Designing a minibinder against a DUF4279 domain-containing protein

The target is a DUF4279 domain-containing protein from Roseibacillus ishigakijimensis.

Target sequence: MGVLFLEKSAFALGLNEPVSDWWCRESFAMCVLRIVSPSCSFRDRPELEMLPVVDICEKGDARFGKSRRPASQFSVTVEVSNAEWDELPSQFDDACEFLQNYWEELRSLLDLVADGKGCLDFPCWSRLSEGVLMQSDVLPANLISLAGRLGLEIELSCYQKSFFDEVDEPDKNFD

Starting binder sequence: MKLTRREFRRVAWEARKAAFEIRAIAAFKTPDADERIQNRIDDVAEITGFELTVVYDPDDGGRVTVTATPVQ

The predicted pose of the binder on its target:
């Protein structure tokens, strides 16, 4: 499975080389499903063959080619949405569709890892800036219901735009 | 500090992954949890060139705050 997984994931996601193709993707910070287990391997699982898997890691394996530190858990990461971070409602809609389309595969995987943890991770922008008192983001009831029936956590990963330039060539150097 | 969009997405991807893994280490009651958490932070620094400061509240169901500082 390691060789087969790498070929499938690499071809589907452009990960034939460990880092270079991965770093060219603008959307590698999209909504993903992450599942980890202290005891259950995801390698060679037939449920994964139909899913858009971006990474599988065995506990004890080197994380980045030649060993730096062994992985502490079994893990799998699956791409859920290609919608951008300023399109959070689209990410939610895509997640609902993803959970419905792969319901049986996901149920089987998550039943297998009853001692593990599964999470839908939604990246989004903080819209809080000077003069903005409050930001509100609404999770659709359908998403909450579907994720809850699978025992999945929902994570909002909120990022400050002030860490990067909105464009690669900023017009202002004043602040 | 300012990052290009690509640099930011790289750091964010590794931070999201690390945050979830750190929460899982704590939830599994993993032996040597503190060492494993620090190893994961060190991995991110080696991958991205940014040292993370991670604040994790074990009593609060997985809230994580991550600050990133360039490795000197």
């Amino acid at each position: 499975m390691g060789v087969l997984f790498l070929e499938k994931s690499a071809f589907a996601l452009g990960l034939n080389e460990p880092v270079s193709d991965w770093w060219c993707r603008e959307s590698f910070a999209m909504c993903v499903l992450r599942i980890v287990s202290p005891s259950c391997s995801f390698r060679d699982r037939p449920e994964l063959e139909m899913l858009p898997v971006v990474d599988i890691c065995e506990k004890g394996d080197a994380r980045f080619g030649k060993s730096r530190r062994p992985a502490s858990q079994f893990s799998v990461t699956v791409e859920v949405s290609n919608a951008e971070w300023d399109e959070l409602p689209s990410q939610f809609d895509d997640a609902c569709e993803f959970l419905q389309n792969y319901w049986e595969e996901l149920r089987s995987l998550l039943d297998l890892v009853a001692d593990g943890k599964g999470c839908l991770d939604f990246p989004c922008w903080s819209r809080l800036s000077e003069g903005v008192l409050m930001q509100s983001d609404v999770l659709p009831a359908n998403l909450i219901s579907l994720a809850g029936r699978l025992g999945l956590e929902i994570e909002l990963s909120c990022y400050q735009k002030s860490f990067f330039d909105e464009v690669d060539e900023p017009d202002k150097n004043f602040d | 500090m300012k990052l290009t969009r690509r640099e930011f997405r790289r750091v964010a991807w590794e931070a999201r992954k690390a945050a979830f893994e750190i929460r899982a280490i704590a939830a599994f009651k993993t032996p040597d949890a503190d060492e494993r958490i620090q190893n994961r932070i060190d991995d991110v620094a080696e991958i991205t060139g940014f040292e993370l400061t991670v604040v994790y509240d074990p009593d609060d169901g997985g809230r994580v705050t991550v600050t990133a500082t360039p490795v000197q």

Every structure and binding outcome here is a prediction from a modeled interface, and none has been measured.

Does a variant with R9E, I25L and D42E bind the target better than the starting design? No, predicted binding is about the same. In the binder's first helix, Glu9 gives up arginine's salt bridge to target Glu84 and its contact with Trp85, while Leu25 settles against target Gln73. In the second helix, the longer Glu42 reaches target Arg69 to form a salt bridge. Gains and losses may offset each other, and the starting design remains the current lead.

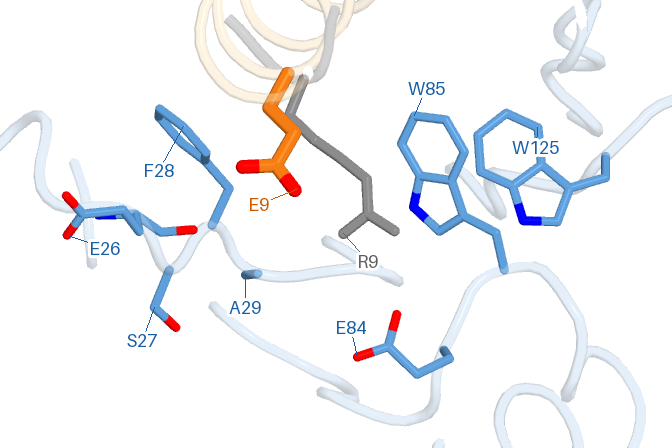
R9E near target Phe28, Glu84 and Trp85, with the old side chain gray, the new one orange and target residues blue. Here and below, any dashes link polar atoms that lie close in one sampled model; only those that persist from model to model count as bonds in the text.

Is the interaction likely to be reinforced by R6E, R9N and E21L? No, it is predicted to stay much as it is. All three lie in the binder's first helix. Position 6 only grazed target Trp23 to begin with, Asn9 loses the salt bridge to target Glu84, and Leu21 trades one with target Arg63 for faint contact with Val36 and Gln73. Neither charge pair appears essential, and the current lead stands.

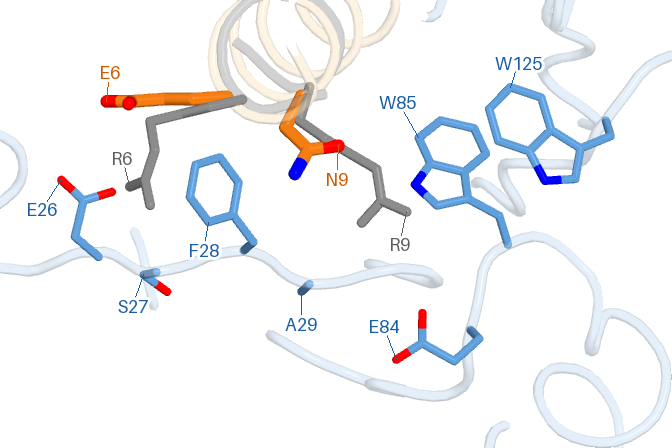
R9N and R6E, with target Phe28, Glu84 and Trp85.

Is binding preserved in the K17L variant? Yes, it is essentially preserved in the model. Binder Lys17, in the first helix, pairs with target Asp55 but also sits near the positive Arg63. Leucine removes both the attraction and the repulsion and leans on target Arg34, plausibly an even exchange. The substitution is not kept.

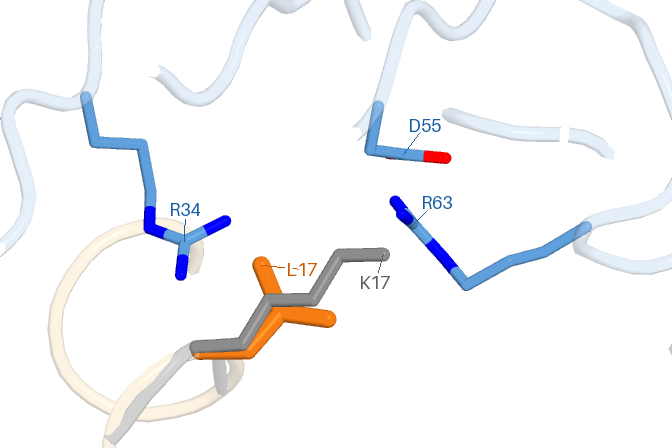
K17L, with target Arg34, Asp55 and Arg63.

Is the variant with F20W and F28A an improvement over the current lead? No, it is a predicted step backward, with no reliable bound arrangement. In the lead's first helix, Phe20 lies against target Arg34, Val36 and Lys117 through Cys119, while Phe28 covers Val36 through Pro38, Gly116 and Lys117. Tryptophan may crowd the first site and alanine may leave the second bare, but their effects cannot be separated.

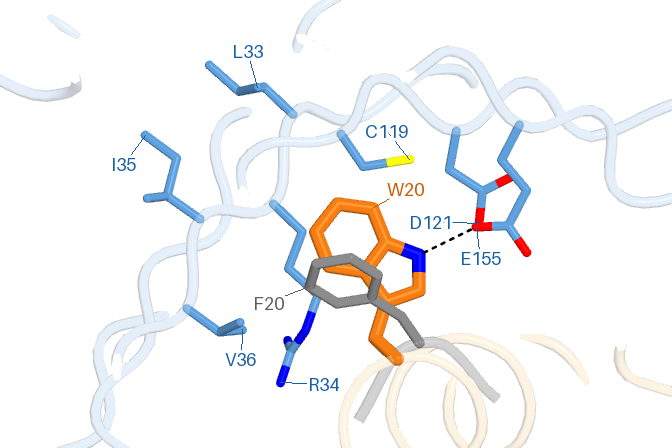
F20W, with target Arg34, Val36, Cys119 and Asp121.

Would you expect N39Y and E46A to push affinity up or down? Neither direction, the prediction suggests. In the binder's second helix, Tyr39 keeps asparagine's contact with target Arg69 and adds a hydrogen bond. Ala46 gives up glutamate's salt bridges to target Arg68 and Arg69. The changes may cancel or may both matter little, and neither is carried forward.

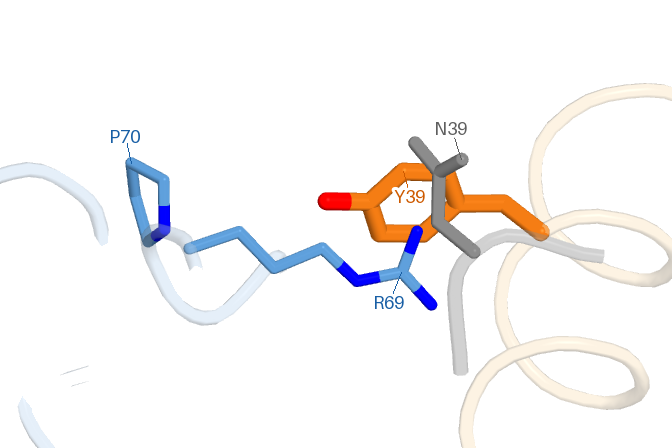
N39Y, with target Arg69 and Pro70.

Does the E46Q variant enhance binding? No, predicted binding is largely unaltered. Glutamine is about the size of glutamate but uncharged, and it makes no lasting contact with the target loop bearing Arg68 and Arg69. These salt bridges therefore seem to contribute little, perhaps because water competes well for surface charges. The current lead keeps Glu46.

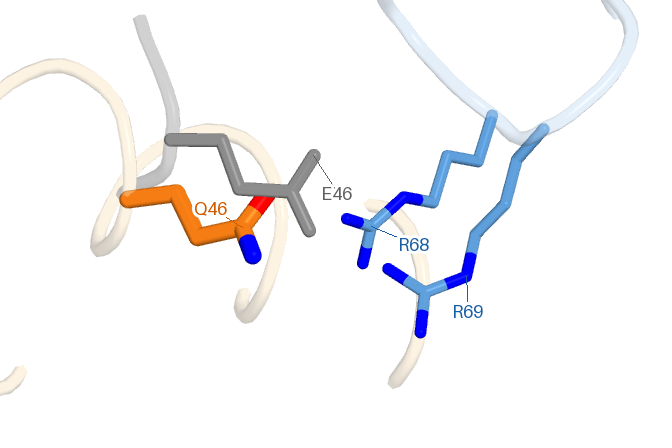
E46Q, with target Arg68 and Arg69.

Are A12Y and E21Y likely to reinforce the interaction? No, they are predicted to undermine it, and both are dropped. Binder Ala12, in the first helix, nestles against target Trp85 and Tyr159, with a backbone hydrogen bond to the latter. Tyrosine reaches Pro123 as well but loses that bond. Tyr21 exchanges the salt bridge to target Arg63 for contact with Val36 and Ser75. The added bulk may disturb how the helix sits, though either ring could be responsible.

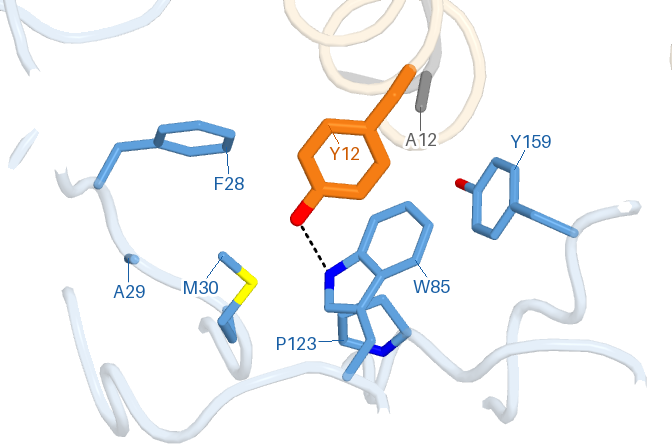
A12Y, with target Met30, Trp85, Pro123 and Tyr159.

Is binding preserved in the R36P variant? Yes, predicted binding is close to that of the current lead, which stays in place. Arg36, in the binder's second helix, rests against target Ser72, and proline only brushes it. Since proline often disrupts helices, this tolerance suggests that the interface asks little of the position.

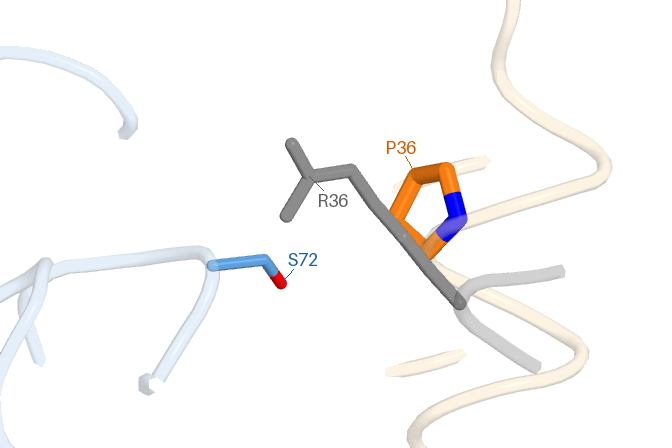
R36P, with target Ser72.

Is the variant with T4I, R16F and F20L an improvement over the current lead? No, it is a large predicted step backward, and the model cannot place it with confidence. Binder Thr4, in the opening loop, was only marginally involved. Binder Arg16, however, formed a salt bridge with target Asp121 and hydrogen bonds to the backbone of Ala29, Met30 and Asp121, which a phenylalanine side chain cannot supply. Leu20 also removes an aromatic ring from beside target Arg34 and Val36. These two are the likelier causes, though neither is tested alone.

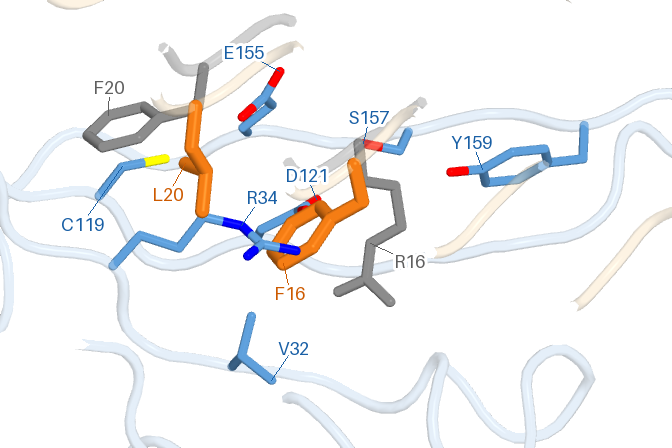
R16F and F20L, laid onto the earlier design's pose, with target Arg34, Cys119, Asp121 and Tyr159.

Do you think E7Q and D59A move affinity up or down? Up, according to the prediction, and this variant becomes the current lead. Neither binder position 7, in the first helix, nor 59, in a loop, has a steady target contact before or after. Elsewhere, binder Arg5 gains a backbone hydrogen bond to target Asp168, while a few other contacts fade. Removing two negative charges might suit a target with an acidic tail, but the contacts offer no clear explanation.

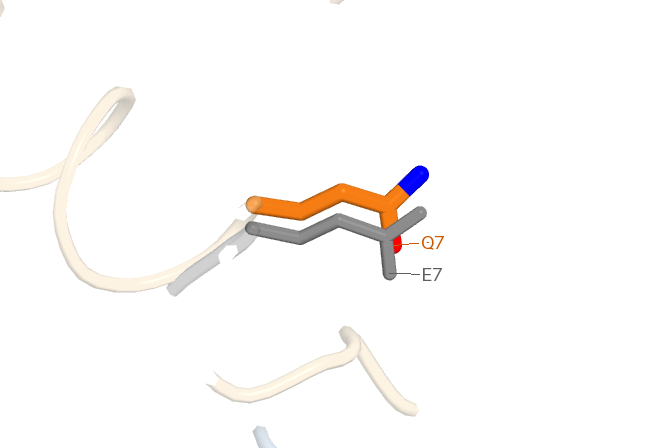
E7Q, with no target residue close enough to be drawn.

Does the A12L variant enhance binding? No, it sharply reduces predicted binding and is set aside. In this lead, binder Ala12 touches target Tyr159. Leucine also reaches Trp85, but the binder shifts: its Phe8 leaves target Tyr159, its Phe28 leaves Ser37, and its Arg5 loses the bond to Asp168. With its present neighbors, position 12 seems short of room for a larger side chain.

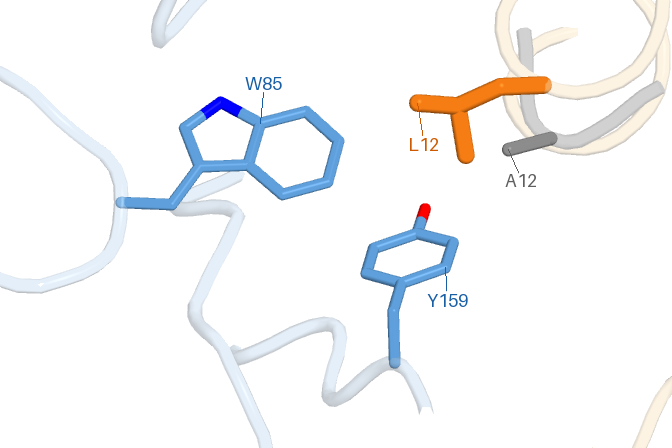
A12L, with target Trp85 and Tyr159.

Is the interaction likely to be reinforced by R16H and R36K? No, it is likely weakened in the model, so the current lead holds. Binder His16 hydrogen-bonds to target Arg34 and Asp121, but gives up arginine's salt bridge, its bond to the Met30 backbone and its contact with Pro123 and Tyr159. Binder Lys36 still touches target Ser72 but loses a hydrogen bond there. Since position 36 tolerated proline, His16 is the more probable cause.

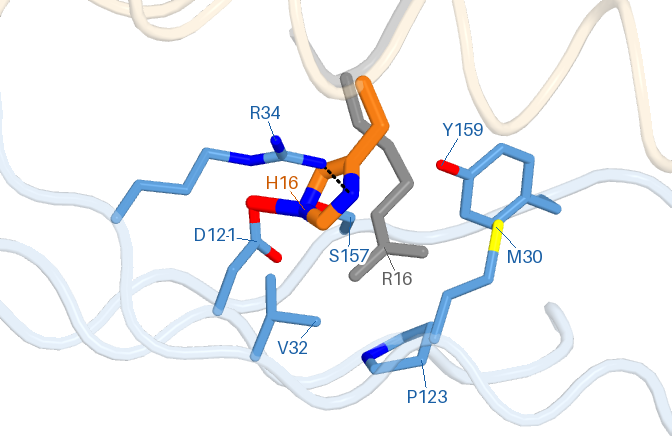
R16H, with target Met30, Arg34, Asp121 and Tyr159.

Is binding preserved with R9Y and E14L? Yes, it is predicted to be essentially preserved. In the binder's first helix, Tyr9 swaps the salt bridge to target Glu84 for contact with Trp85 and Trp125, and Leu14 finds target Phe64 where glutamate had no partner. The extra nonpolar contact brings no clear benefit, and neither substitution is adopted.

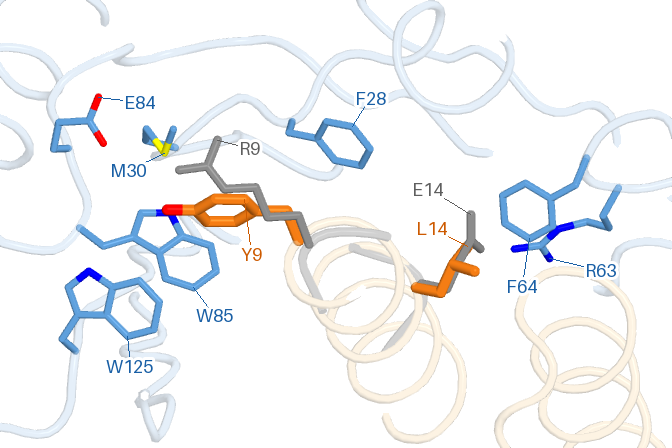
R9Y and E14L, with target Phe64, Glu84, Trp85 and Trp125.

Is the variant with L3E and R23Q an improvement over the current lead? No, it is predicted to be far worse, and the binder shifts position. Leu3, in the binder's opening loop, lay against target Phe164 and made backbone hydrogen bonds with Phe163 and Asp165. Glutamate loses all of this, perhaps repelled by that acidic stretch. In the first helix, Gln23 loses arginine's salt bridge to target Glu155. Either loss could account for the decline.

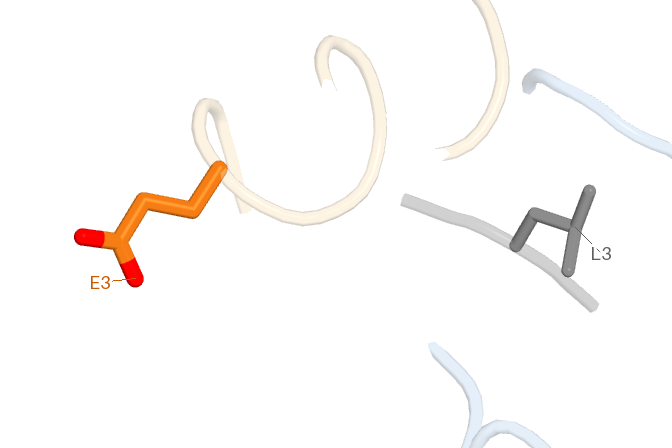
L3E, with the old binder laid onto the new pose and no target residue close enough to be drawn.

In your opinion, does R5N push affinity up or down? Down, in the prediction, so it is not kept. Binder Arg5, at the start of the first helix, lies along target Phe164 and forms a salt bridge with Glu169. The short, neutral asparagine retains only the backbone hydrogen bond to target Asp168. In this arrangement, arginine's reach and charge appear to help hold the target's tail.

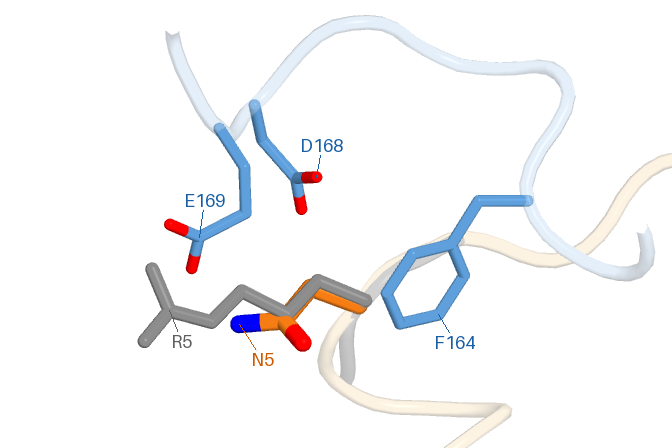
R5N, with target Phe164, Asp168 and Glu169.

Does the F28I variant enhance binding? No, it greatly reduces predicted binding, and the current lead is retained. Binder Phe28 spreads across target Val36, Ser37, Pro38, Gln73, Gly116 and Lys117, whereas isoleucine reaches only Pro38. Both are hydrophobic, so the broad, flat shape of the ring is probably what matters. That also fits the decline of the variant containing F28A.

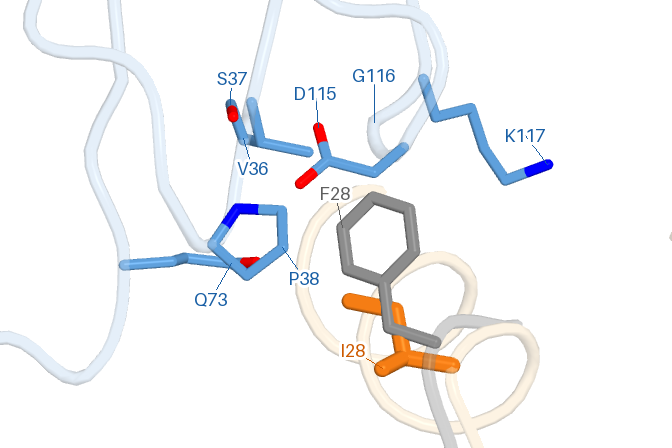
F28I, with target Val36, Ser37, Pro38, Gln73, Gly116 and Lys117.

Are R5K, A12L and R16N together likely to reinforce the interaction? Yes, they are predicted to reinforce it, and all three enter the current lead. Binder Lys5 has no steady contact, but Leu12 now fits against target Met30, Trp85 and Tyr159. Binder Asn16 hydrogen-bonds to target Asp121, Tyr159 and Arg34, whose positive charge previously faced another arginine. The binder shifts, and its Met1 and Leu3 gain backbone bonds to target Asp165 and Val167, respectively.

Leu12 was harmful alone, so context matters. Shortening residue 16, one helical turn away, may make room for it, and the new backbone pairing may compensate for losing Arg5. The trial does not isolate any one contribution.

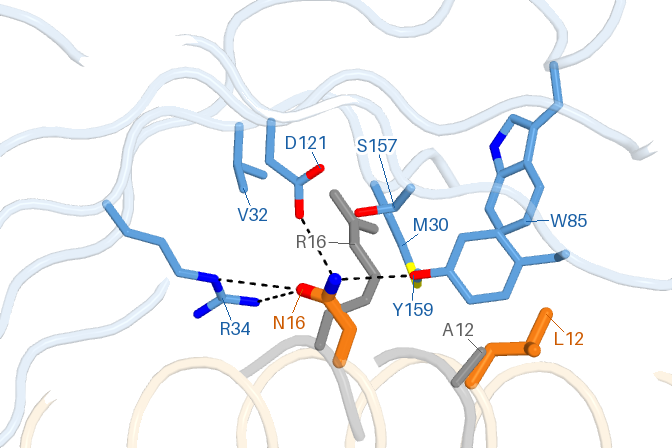
R16N and A12L, with target Met30, Arg34, Trp85, Asp121 and Tyr159.

Is binding preserved in the A19V variant? It is preserved and improved in the model, making this the current lead. Position 19, in the binder's first helix, has no steady target contact as either alanine or valine. Elsewhere, binder Phe8 gains contact with target Lys161, Leu12 with Trp125, and Arg40 with the Arg69 backbone, while Glu21 loses a bond to Gln73. Valine may adjust the binder's own packing, but no direct contact explains the gain.

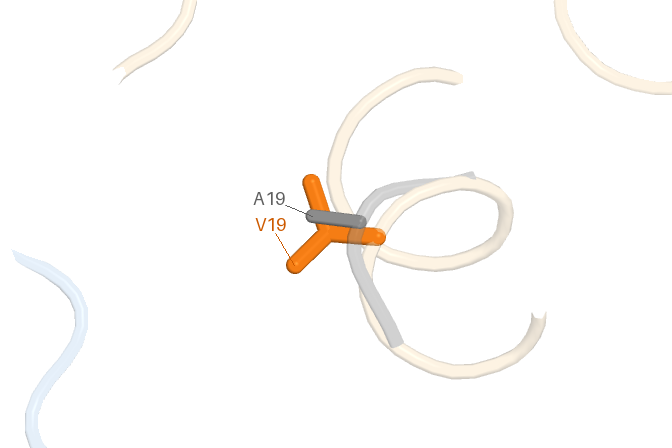
A19V, with no target residue close enough to be drawn.

The best design overall carries R5K, E7Q, A12L, R16N, A19V and D59A. It is predicted to bind far better than the starting design, with a confidently modeled interface.

Final binder sequence: MKLTKRQFRRVLWEANKAVFEIRAIAAFKTPDADERIQNRIDDVAEITGFELTVVYDPADGGRVTVTATPVQ

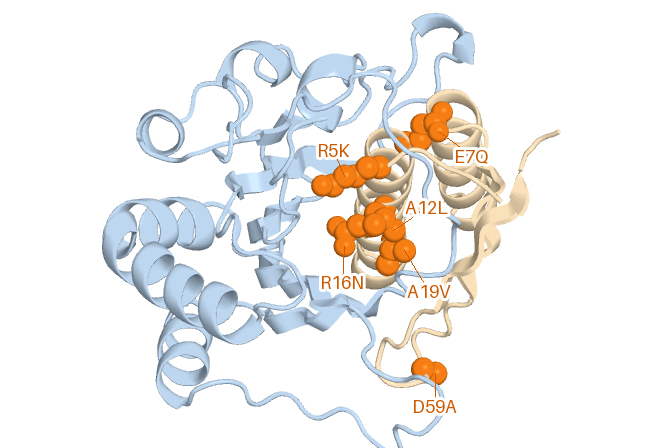
The whole final complex, with the target pale blue, the binder pale orange and side chains that differ from the start as orange spheres.

The predictions favor a binder whose first helix carries most of the interface. The clearest preference is for phenylalanine at 28, covering target Val36 through Pro38. Phe20 against target Arg34 and Val36 also looks worth keeping, though it was only replaced alongside other residues. Position 16 appears to need a polar side chain suited to target Arg34, Asp121 and Tyr159. Asparagine serves in combination with Lys5 and with Leu12, which sits among target Met30, Trp85, Trp125 and Tyr159. Binder Phe8 and Trp13, never varied, add aromatic contacts near target Trp125 and Trp22, respectively.

The models also favor retaining Leu3 beside target Phe164, with its backbone paired to the target's tail, and Arg23 opposite target Glu155. Gln7, Ala59 and Val19 accompany predicted gains without steady target contacts, whereas the salt bridges from binder positions 9, 17, 21 and 46 seem negotiable. The changes to avoid are smaller side chains at 28, aromatic rings at 16, the combined loss of Leu3 and Arg23, and, while Arg16 remains, a bulky residue at 12 or asparagine at 5.